Biochemist: The target is a MADF domain-containing protein from Aphididae.

Target sequence: MANRWSEETTLKFVQLYREHENLWNMFIPEYRNRDARSSSMEAIASELNITIKEVPKKIKALRSTYYLELAKIEKSKASGSGTNLVYKPLLPWFDDMNHIMKTATVKEKQTYSNFVSKIIIY

Starting minibinder sequence: MTIEEIIEKYGYILIALYHMVEADIRYFADDEEDRKNNRRRKNLLKEVLKAFDEGDDEKFRKFFIKLLKMYREDFGDRYELERVIEELEQ

Backbone model:
Amino acid sequence: MANRWSEETTLKFVQLYREHENLWNMFIPEYRNRDARSSSMEAIASELNITIKEVPKKIKALRSTYYLELAKIEKSKASGSGTNLVYKPLLPWFDDMNHIMKTATVKEKQTYSNFVSKIIIY
Amino acid sequence: MTIEEIIEKYGYILIALYHMVEADIRYFADDEEDRKNNRRRKNLLKEVLKAFDEGDDEKFRKFFIKLLKMYREDFGDRYELERVIEELEQ
């Protein structure tokens, strides 16, 4: 019950997170810069009037929610044959988070590349 | 619960956990404690995948529960996660 965020506040958080590339893109040097990371987290915290410690916790929560939505999309593609049958997330911030996550994970080499397919088909 | 029953009801959660584990270990480790947690989570995921391939219902359920528990602090809807764990433990 505590820390329940409005849809508008959550959207603003994701938009700010997207702008602070050093918090999610390991391929830029600022990702490993502790002062840059602290400054970015402080900027987000200040803009939304939340504590700096809340920022990384909310990032992790939003990533988990993103992947649950992504999993629903993936599963729906196997059961639906047209685009009208594919699950569509209702979260206004989904497209921003999708950009972040797709950019952050652009280079995948997988031992587990077929697992998602196995679960979808099962 | 059998593997079939778990996948029917919670397969999307397992897919999400797969993505989270793979992304966290490759792209989102902030410090050494995160790296240790990511390795532990990946080891649990490997046990889940192995039990799935072997058709071992009890190992699958056991390791799926352990993996869910490793993500308690990171899930956005902690109450929903706890309900899933509770049902799987029955």

Structural biologist: All structures and binding effects here are computed, and none is measured.

Biochemist: The first candidate is A29F. What does the binder's Ala29 touch?

Structural biologist: It sits in a loop and only grazes the target's Tyr31. The candidate is expected to be a weaker binder than the starting design, which remains our reference. The new ring rests on the target's Pro56, Ile59 and Lys60, but the binder's Tyr27 loses the target's Met26 and Phe27. The added bulk may unsettle the loop.

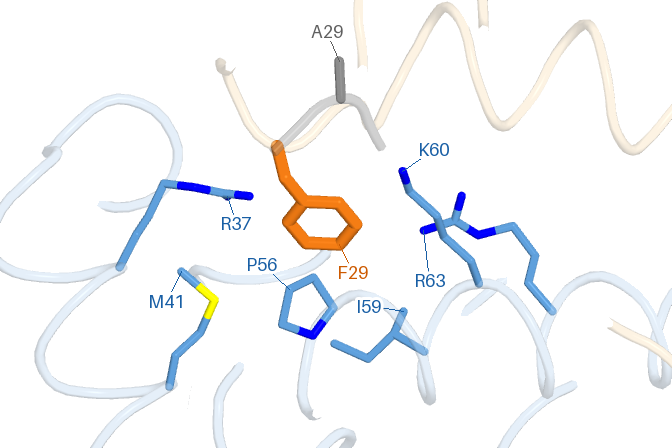
A29F near the target's Pro56, Ile59 and Lys60, with the old side chain gray, the new one orange and target residues blue. Throughout, dashed lines are the polar contacts of just the one model drawn; the text counts only contacts that most of the models share.

Biochemist: What about Y18N with R26T, both in the binder's first helix?

Structural biologist: The binder's Tyr18 lies against the target's Phe115 and Val116, while its Arg26 only brushes the target, near Met26 and Glu108. This pair is expected to be a far weaker binder. The asparagine keeps only Phe115, and the threonine makes no lasting contact. Shorter side chains may cover too little surface, but neither substitution can be blamed individually.

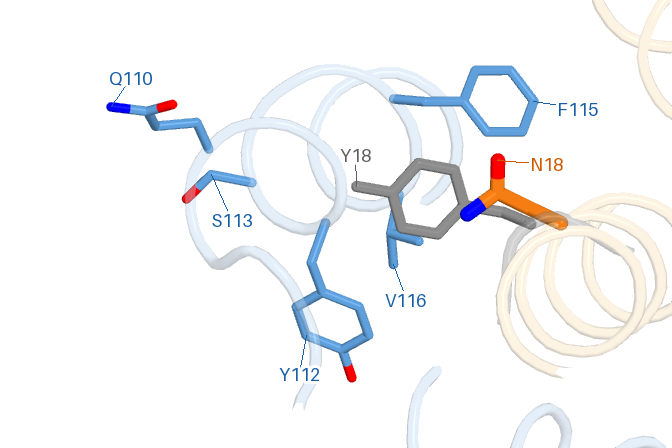
Y18N beside the target's Phe115 and Val116.

Biochemist: And F28Y, which adds a hydroxyl?

Structural biologist: The binder's loop residue Phe28 nestles among the target's Trp24, Arg63, Met101 and Ala104. With tyrosine, we expect a weaker binder. The ring moves to the target's Tyr31 and Arg37, with a backbone hydrogen bond to Tyr31. The hydroxyl may suit the original, largely nonpolar patch poorly.

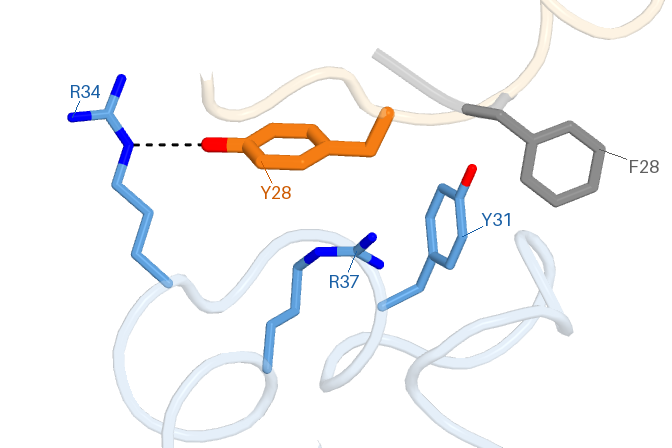
F28Y with the target's Tyr31 and Arg37.

Biochemist: What does D53T do?

Structural biologist: Asp53, in the binder's second helix, forms a salt bridge with the target's Lys118. The candidate is expected to be a weaker binder. Neutral threonine finds no stable partner, so the missing charge pair is the likely cost.

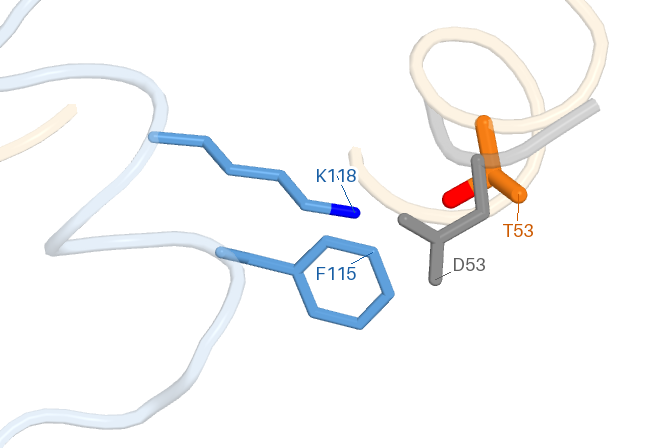
D53T near the target's Phe115 and Lys118.

Biochemist: How about its neighbour, with F52Y?

Structural biologist: The binder's Phe52 contacts the target's Phe115, Lys118, Ile119 and Tyr122. A weaker binder is expected here too. The tyrosine keeps only Phe115 and Ile119, and the adjacent salt bridge to Lys118 disappears. The hydroxyl probably disturbs a snug nonpolar fit.

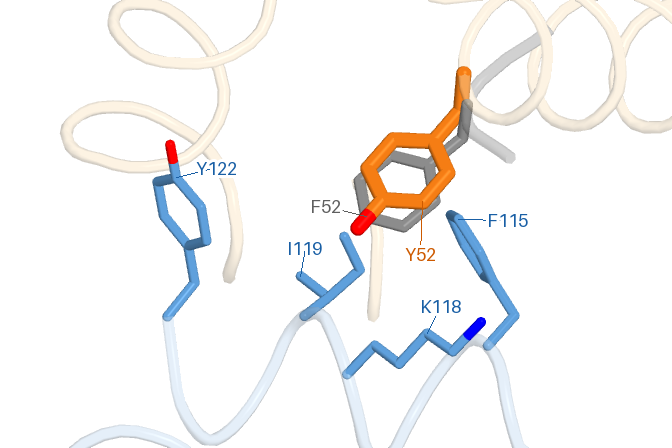
F52Y among the target's Phe115, Lys118, Ile119 and Tyr122.

Biochemist: F28I returns to the binder's ring beside the target's Trp24 and Met101. What happens?

Structural biologist: It is expected to be a stronger binder and becomes the reference. The isoleucine lies against the target's Tyr31, Arg32 and Arg37, with a backbone hydrogen bond to Tyr31, while the binder's Tyr27 now fills the old patch. Tyrosine at position 28 makes that hydrogen bond too, so the bond alone cannot explain the gain. A compact, branched side chain may seat the rearranged loop better.

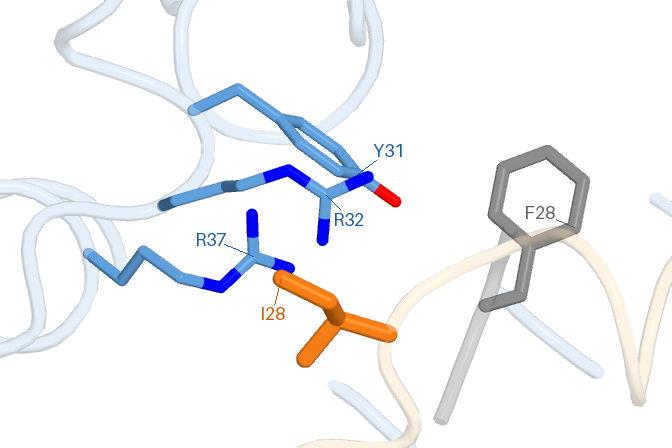
F28I with the target's Tyr31, Arg32 and Arg37.

Biochemist: With Ile28 carried forward in the binder, what does G76E give?

Structural biologist: The binder's Gly76, in a loop, has no lasting target contact in this reference. The candidate is expected to be a weaker binder. Glutamate gains a salt bridge with the target's Lys58, but the binder's Asp31 loses one with the target's Lys57. The loop may also need glycine's backbone freedom.

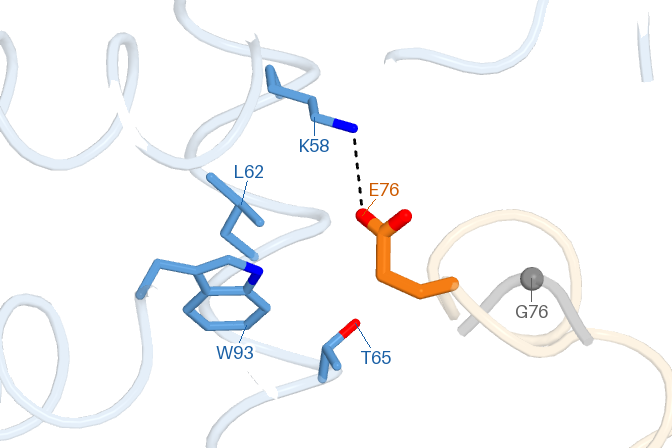
G76E near the target's Lys58, Leu62 and Thr65.

Biochemist: And Y27Q?

Structural biologist: The binder's Tyr27 touches the target's Trp24, Met26, Arg63, Met101 and Ala104. The candidate is expected to be about as strong a binder as the reference, which stays. Glutamine only skims that patch, so the contacts do not explain why it holds level.

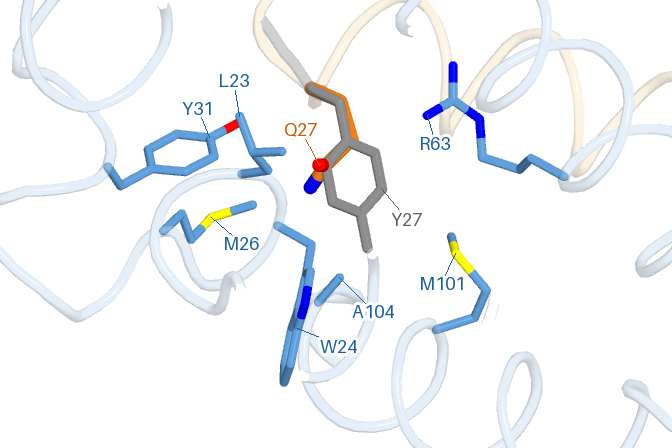
Y27Q near the target's Trp24, Met26, Arg63 and Met101.

Biochemist: What comes of A23S with R78P?

Structural biologist: The binder's Ala23, in the first helix, meets the target's Arg63 and Tyr67, while its loop residue Arg78 lies near the target's similarly charged Arg4. Together the substitutions are expected to give a weaker binder. Serine keeps only Tyr67, proline makes no lasting contact, and the binder's Asp24 loses its salt bridge to Arg63. Either a polar group in a tight spot or a stiffened loop could be responsible.

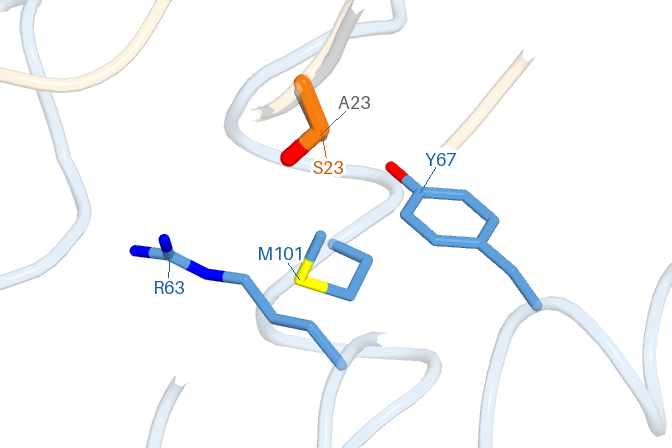
A23S beside the target's Arg63 and Tyr67.

Biochemist: And E8N with Y79V?

Structural biologist: The binder's Glu8 has no stable target partner. Its Tyr79, in the fourth helix, covers the target's Thr65, Leu68, Glu69 and Lys72 and hydrogen-bonds to Glu69. We expect a weaker binder. Asparagine just grazes the target's Tyr122, and valine loses the tyrosine's contacts. That loss is the likelier cause, though the pairing leaves it unproven.

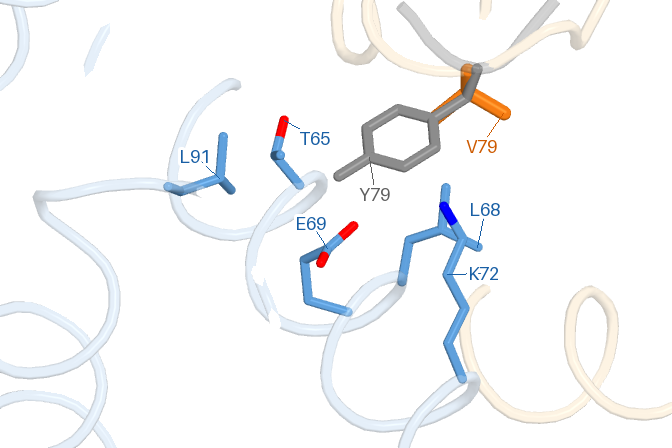
Y79V near the target's Thr65, Leu68, Glu69 and Lys72.

Biochemist: What if E8Q comes with M20L?

Structural biologist: Beyond the unpartnered Glu8, this alters the binder's Met20, which lies in the first helix against the target's Ser64 and Tyr67. A far weaker binder is expected. Glutamine hydrogen-bonds to the backbone of the target's Tyr122, and leucine adds the target's Arg63, but the binder's Ala23 loses that same arginine. Branching at position 20 may disturb how the helices meet, although the two effects cannot be separated.

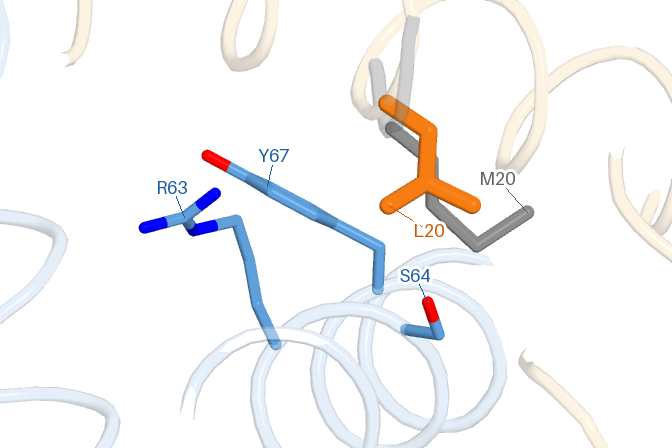
M20L with the target's Arg63, Ser64 and Tyr67.

Biochemist: How does L49Y fare?

Structural biologist: Leu49, in the binder's second helix, leans on the target's Phe115. The candidate is expected to be a weaker binder. Tyrosine still meets Phe115, but the binder's Phe52 loses the target's Ile119, suggesting that the larger ring crowds this nonpolar cluster.

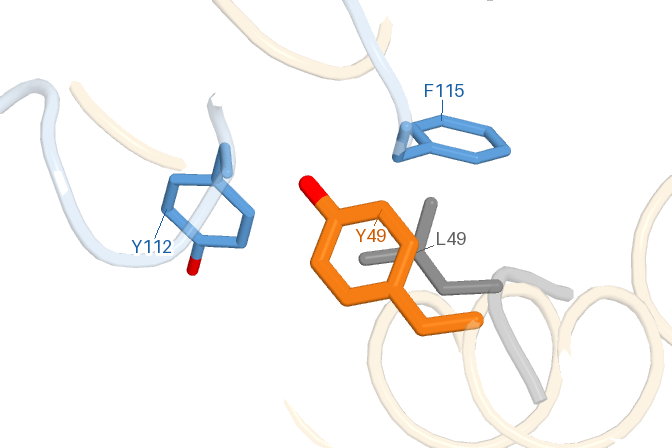
L49Y near the target's Tyr112 and Phe115.

Biochemist: Y27N again replaces the binder's tyrosine on the target's Trp24 patch. What is the prediction?

Structural biologist: This one is expected to be a weaker binder. Asparagine trades the patch for a hydrogen bond to the target's Tyr31, and the binder's Asp30 loses its salt bridge with the target's Arg37. Since glutamine is tolerated, reach may matter more than an aromatic ring.

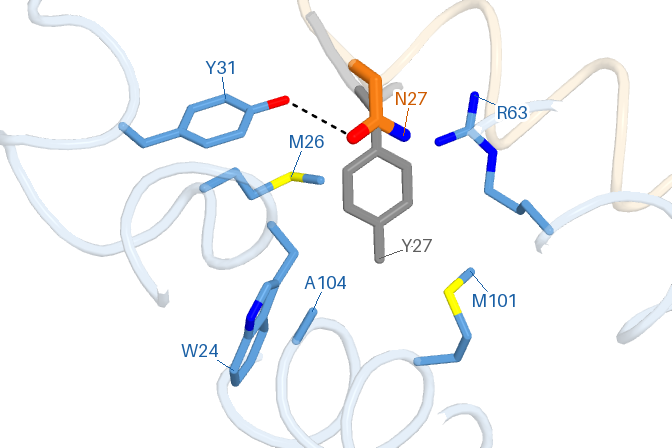
Y27N near the target's Trp24, Met26 and Tyr31.

Biochemist: And M20V alone, where the binder's methionine meets the target's Ser64 and Tyr67?

Structural biologist: The expectation is a weaker binder. Valine keeps both contacts, but the binder's Asp74 loses its salt bridge to the target's Lys60, and its Asp31 slips from the target's Pro56 and Lys57. Methionine's flexible, unbranched chain may let the surrounding interface settle better.

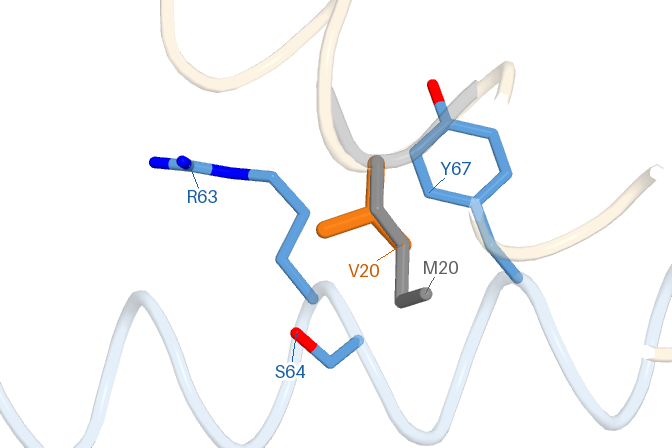
M20V beside the target's Ser64 and Tyr67.

Biochemist: What about Y18K with H19A?

Structural biologist: In the reference, the binder's Tyr18 touches the target's Ser113, Phe115 and Val116, hydrogen-bonding to Ser113, and its His19 rests on the target's Tyr67. The pair is expected to make a stronger binder and becomes the reference. Lysine keeps only Phe115, while alanine meets both Tyr67 and the target's Tyr112. The binder's Ile15 gains Tyr112 and Phe115 as well. Removing two rings may let these aromatics settle against the helix, but neither substitution earns the credit alone.

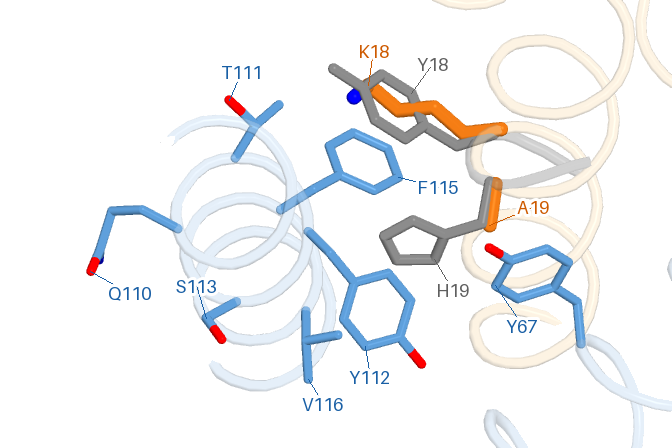
Y18K and H19A with the target's Tyr67, Tyr112 and Phe115.

Biochemist: Keeping those, what do E22M and F75Q do?

Structural biologist: The binder's Glu22 has no lasting target contact, whereas Phe75, in its third helix, covers the target's Ser64, Thr65 and Leu68. This candidate is expected to be a weaker binder. Methionine merely brushes the target's Glu108, and glutamine hardly reaches Leu68, which the binder's Tyr12 also loses. Uncovering that leucine is a plausible cause, though both substitutions may contribute.

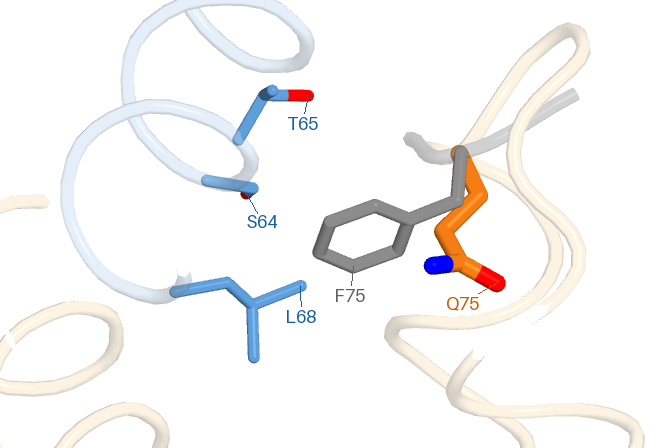
F75Q near the target's Ser64, Thr65 and Leu68.

Biochemist: And Y12A with E33Y?

Structural biologist: Tyr12, in the binder's first helix, spans the target's Leu68, Ala71, Lys72 and Lys75. The binder's Glu33 only grazes the target's Lys57. Again we expect a weaker binder. Alanine retains just Ala71 and Lys72, and the new tyrosine finds no stable partner. Reduced packing at position 12 seems the likelier reason, but it is not isolated.

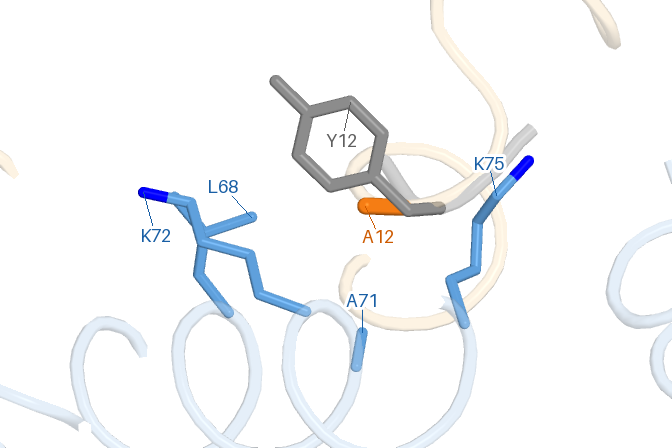
Y12A with the target's Leu68, Ala71, Lys72 and Lys75.

Biochemist: What does D77N change?

Structural biologist: The binder's loop residue Asp77 forms a salt bridge with the target's Arg4. The candidate is expected to be neither a stronger nor a weaker binder, so the reference stays. Asparagine loses the contact, suggesting that this bridge to a target loop contributes little.

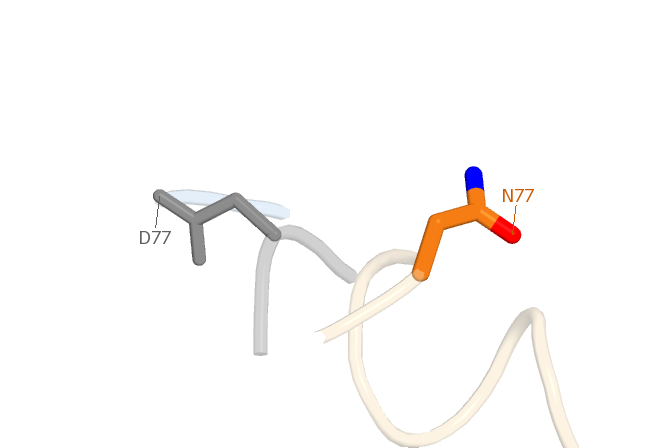
D77N, with no target residue close enough to be drawn.

Biochemist: And M20F with L49I?

Structural biologist: The binder's Met20 now touches the target's Ser64 and Leu68, and its Leu49 still meets the target's Phe115. The combination is expected to be a far weaker binder. Phenylalanine contacts the target's Arg63, Ser64 and Tyr67, and isoleucine keeps Phe115, but the binder's Ile15 loses the target's Ala71 and Tyr112. A rigid ring may displace the first helix, though the isoleucine could share the blame.

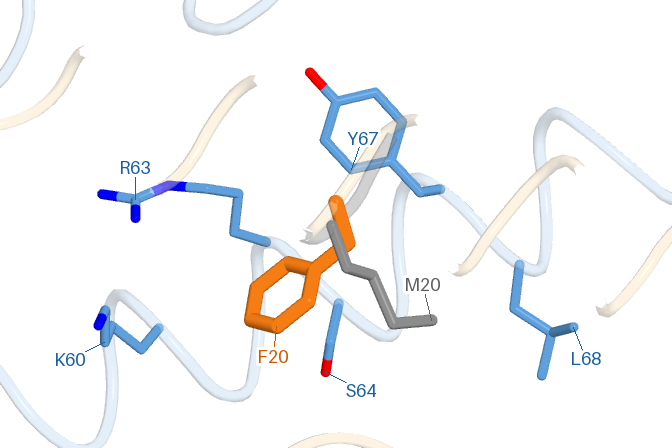
M20F among the target's Arg63, Ser64, Tyr67 and Leu68.

Biochemist: Which design comes out best overall?

Structural biologist: The one carrying F28I, Y18K and H19A. It is expected to be a far stronger binder than the starting design, and its interface is predicted with confidence.

Final sequence: MTIEEIIEKYGYILIALKAMVEADIRYIADDEEDRKNNRRRKNLLKEVLKAFDEGDDEKFRKFFIKLLKMYREDFGDRYELERVIEELEQ

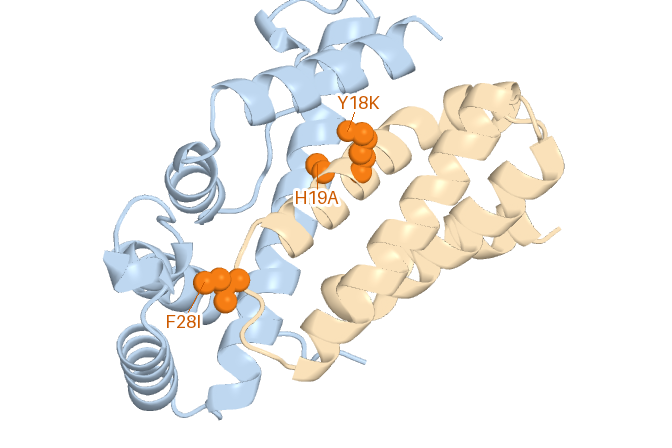
The whole final complex, with the target pale blue, the binder pale orange and the side chains that differ from the start as orange spheres.

Biochemist: So what does this target want from a binder?

Structural biologist: The predictions favor a closely fitted first helix. The binder's Tyr12, Ile15 and Met20, helped by Phe75, cover the target helix from Ser64 to Lys75. Methionine is preferred at position 20, where every branched or aromatic replacement appears in a candidate predicted to be weaker. Lysine and alanine are favored as a pair at binder positions 18 and 19, beside the target's Phe115 and Tyr112.

In the binder's loop, the predictions favor isoleucine at 28 against the target's Tyr31, Arg32 and Arg37, with tyrosine or glutamine at 27. The binder's Leu49 and Phe52 supply nonpolar packing around the target's Phe115 and Ile119, and its Asp53 supplies a negative charge for the target's Lys118. Other binder aspartates pair with the target's Arg37, Lys57, Lys60 and Arg63, while the charge at binder position 77 appears dispensable.

The predictions argue against tyrosine at binder positions 28, 49 and 52, phenylalanine at 29, asparagine at 27 and glutamate at 76. A new contact seems to be worth little here if it displaces those around it.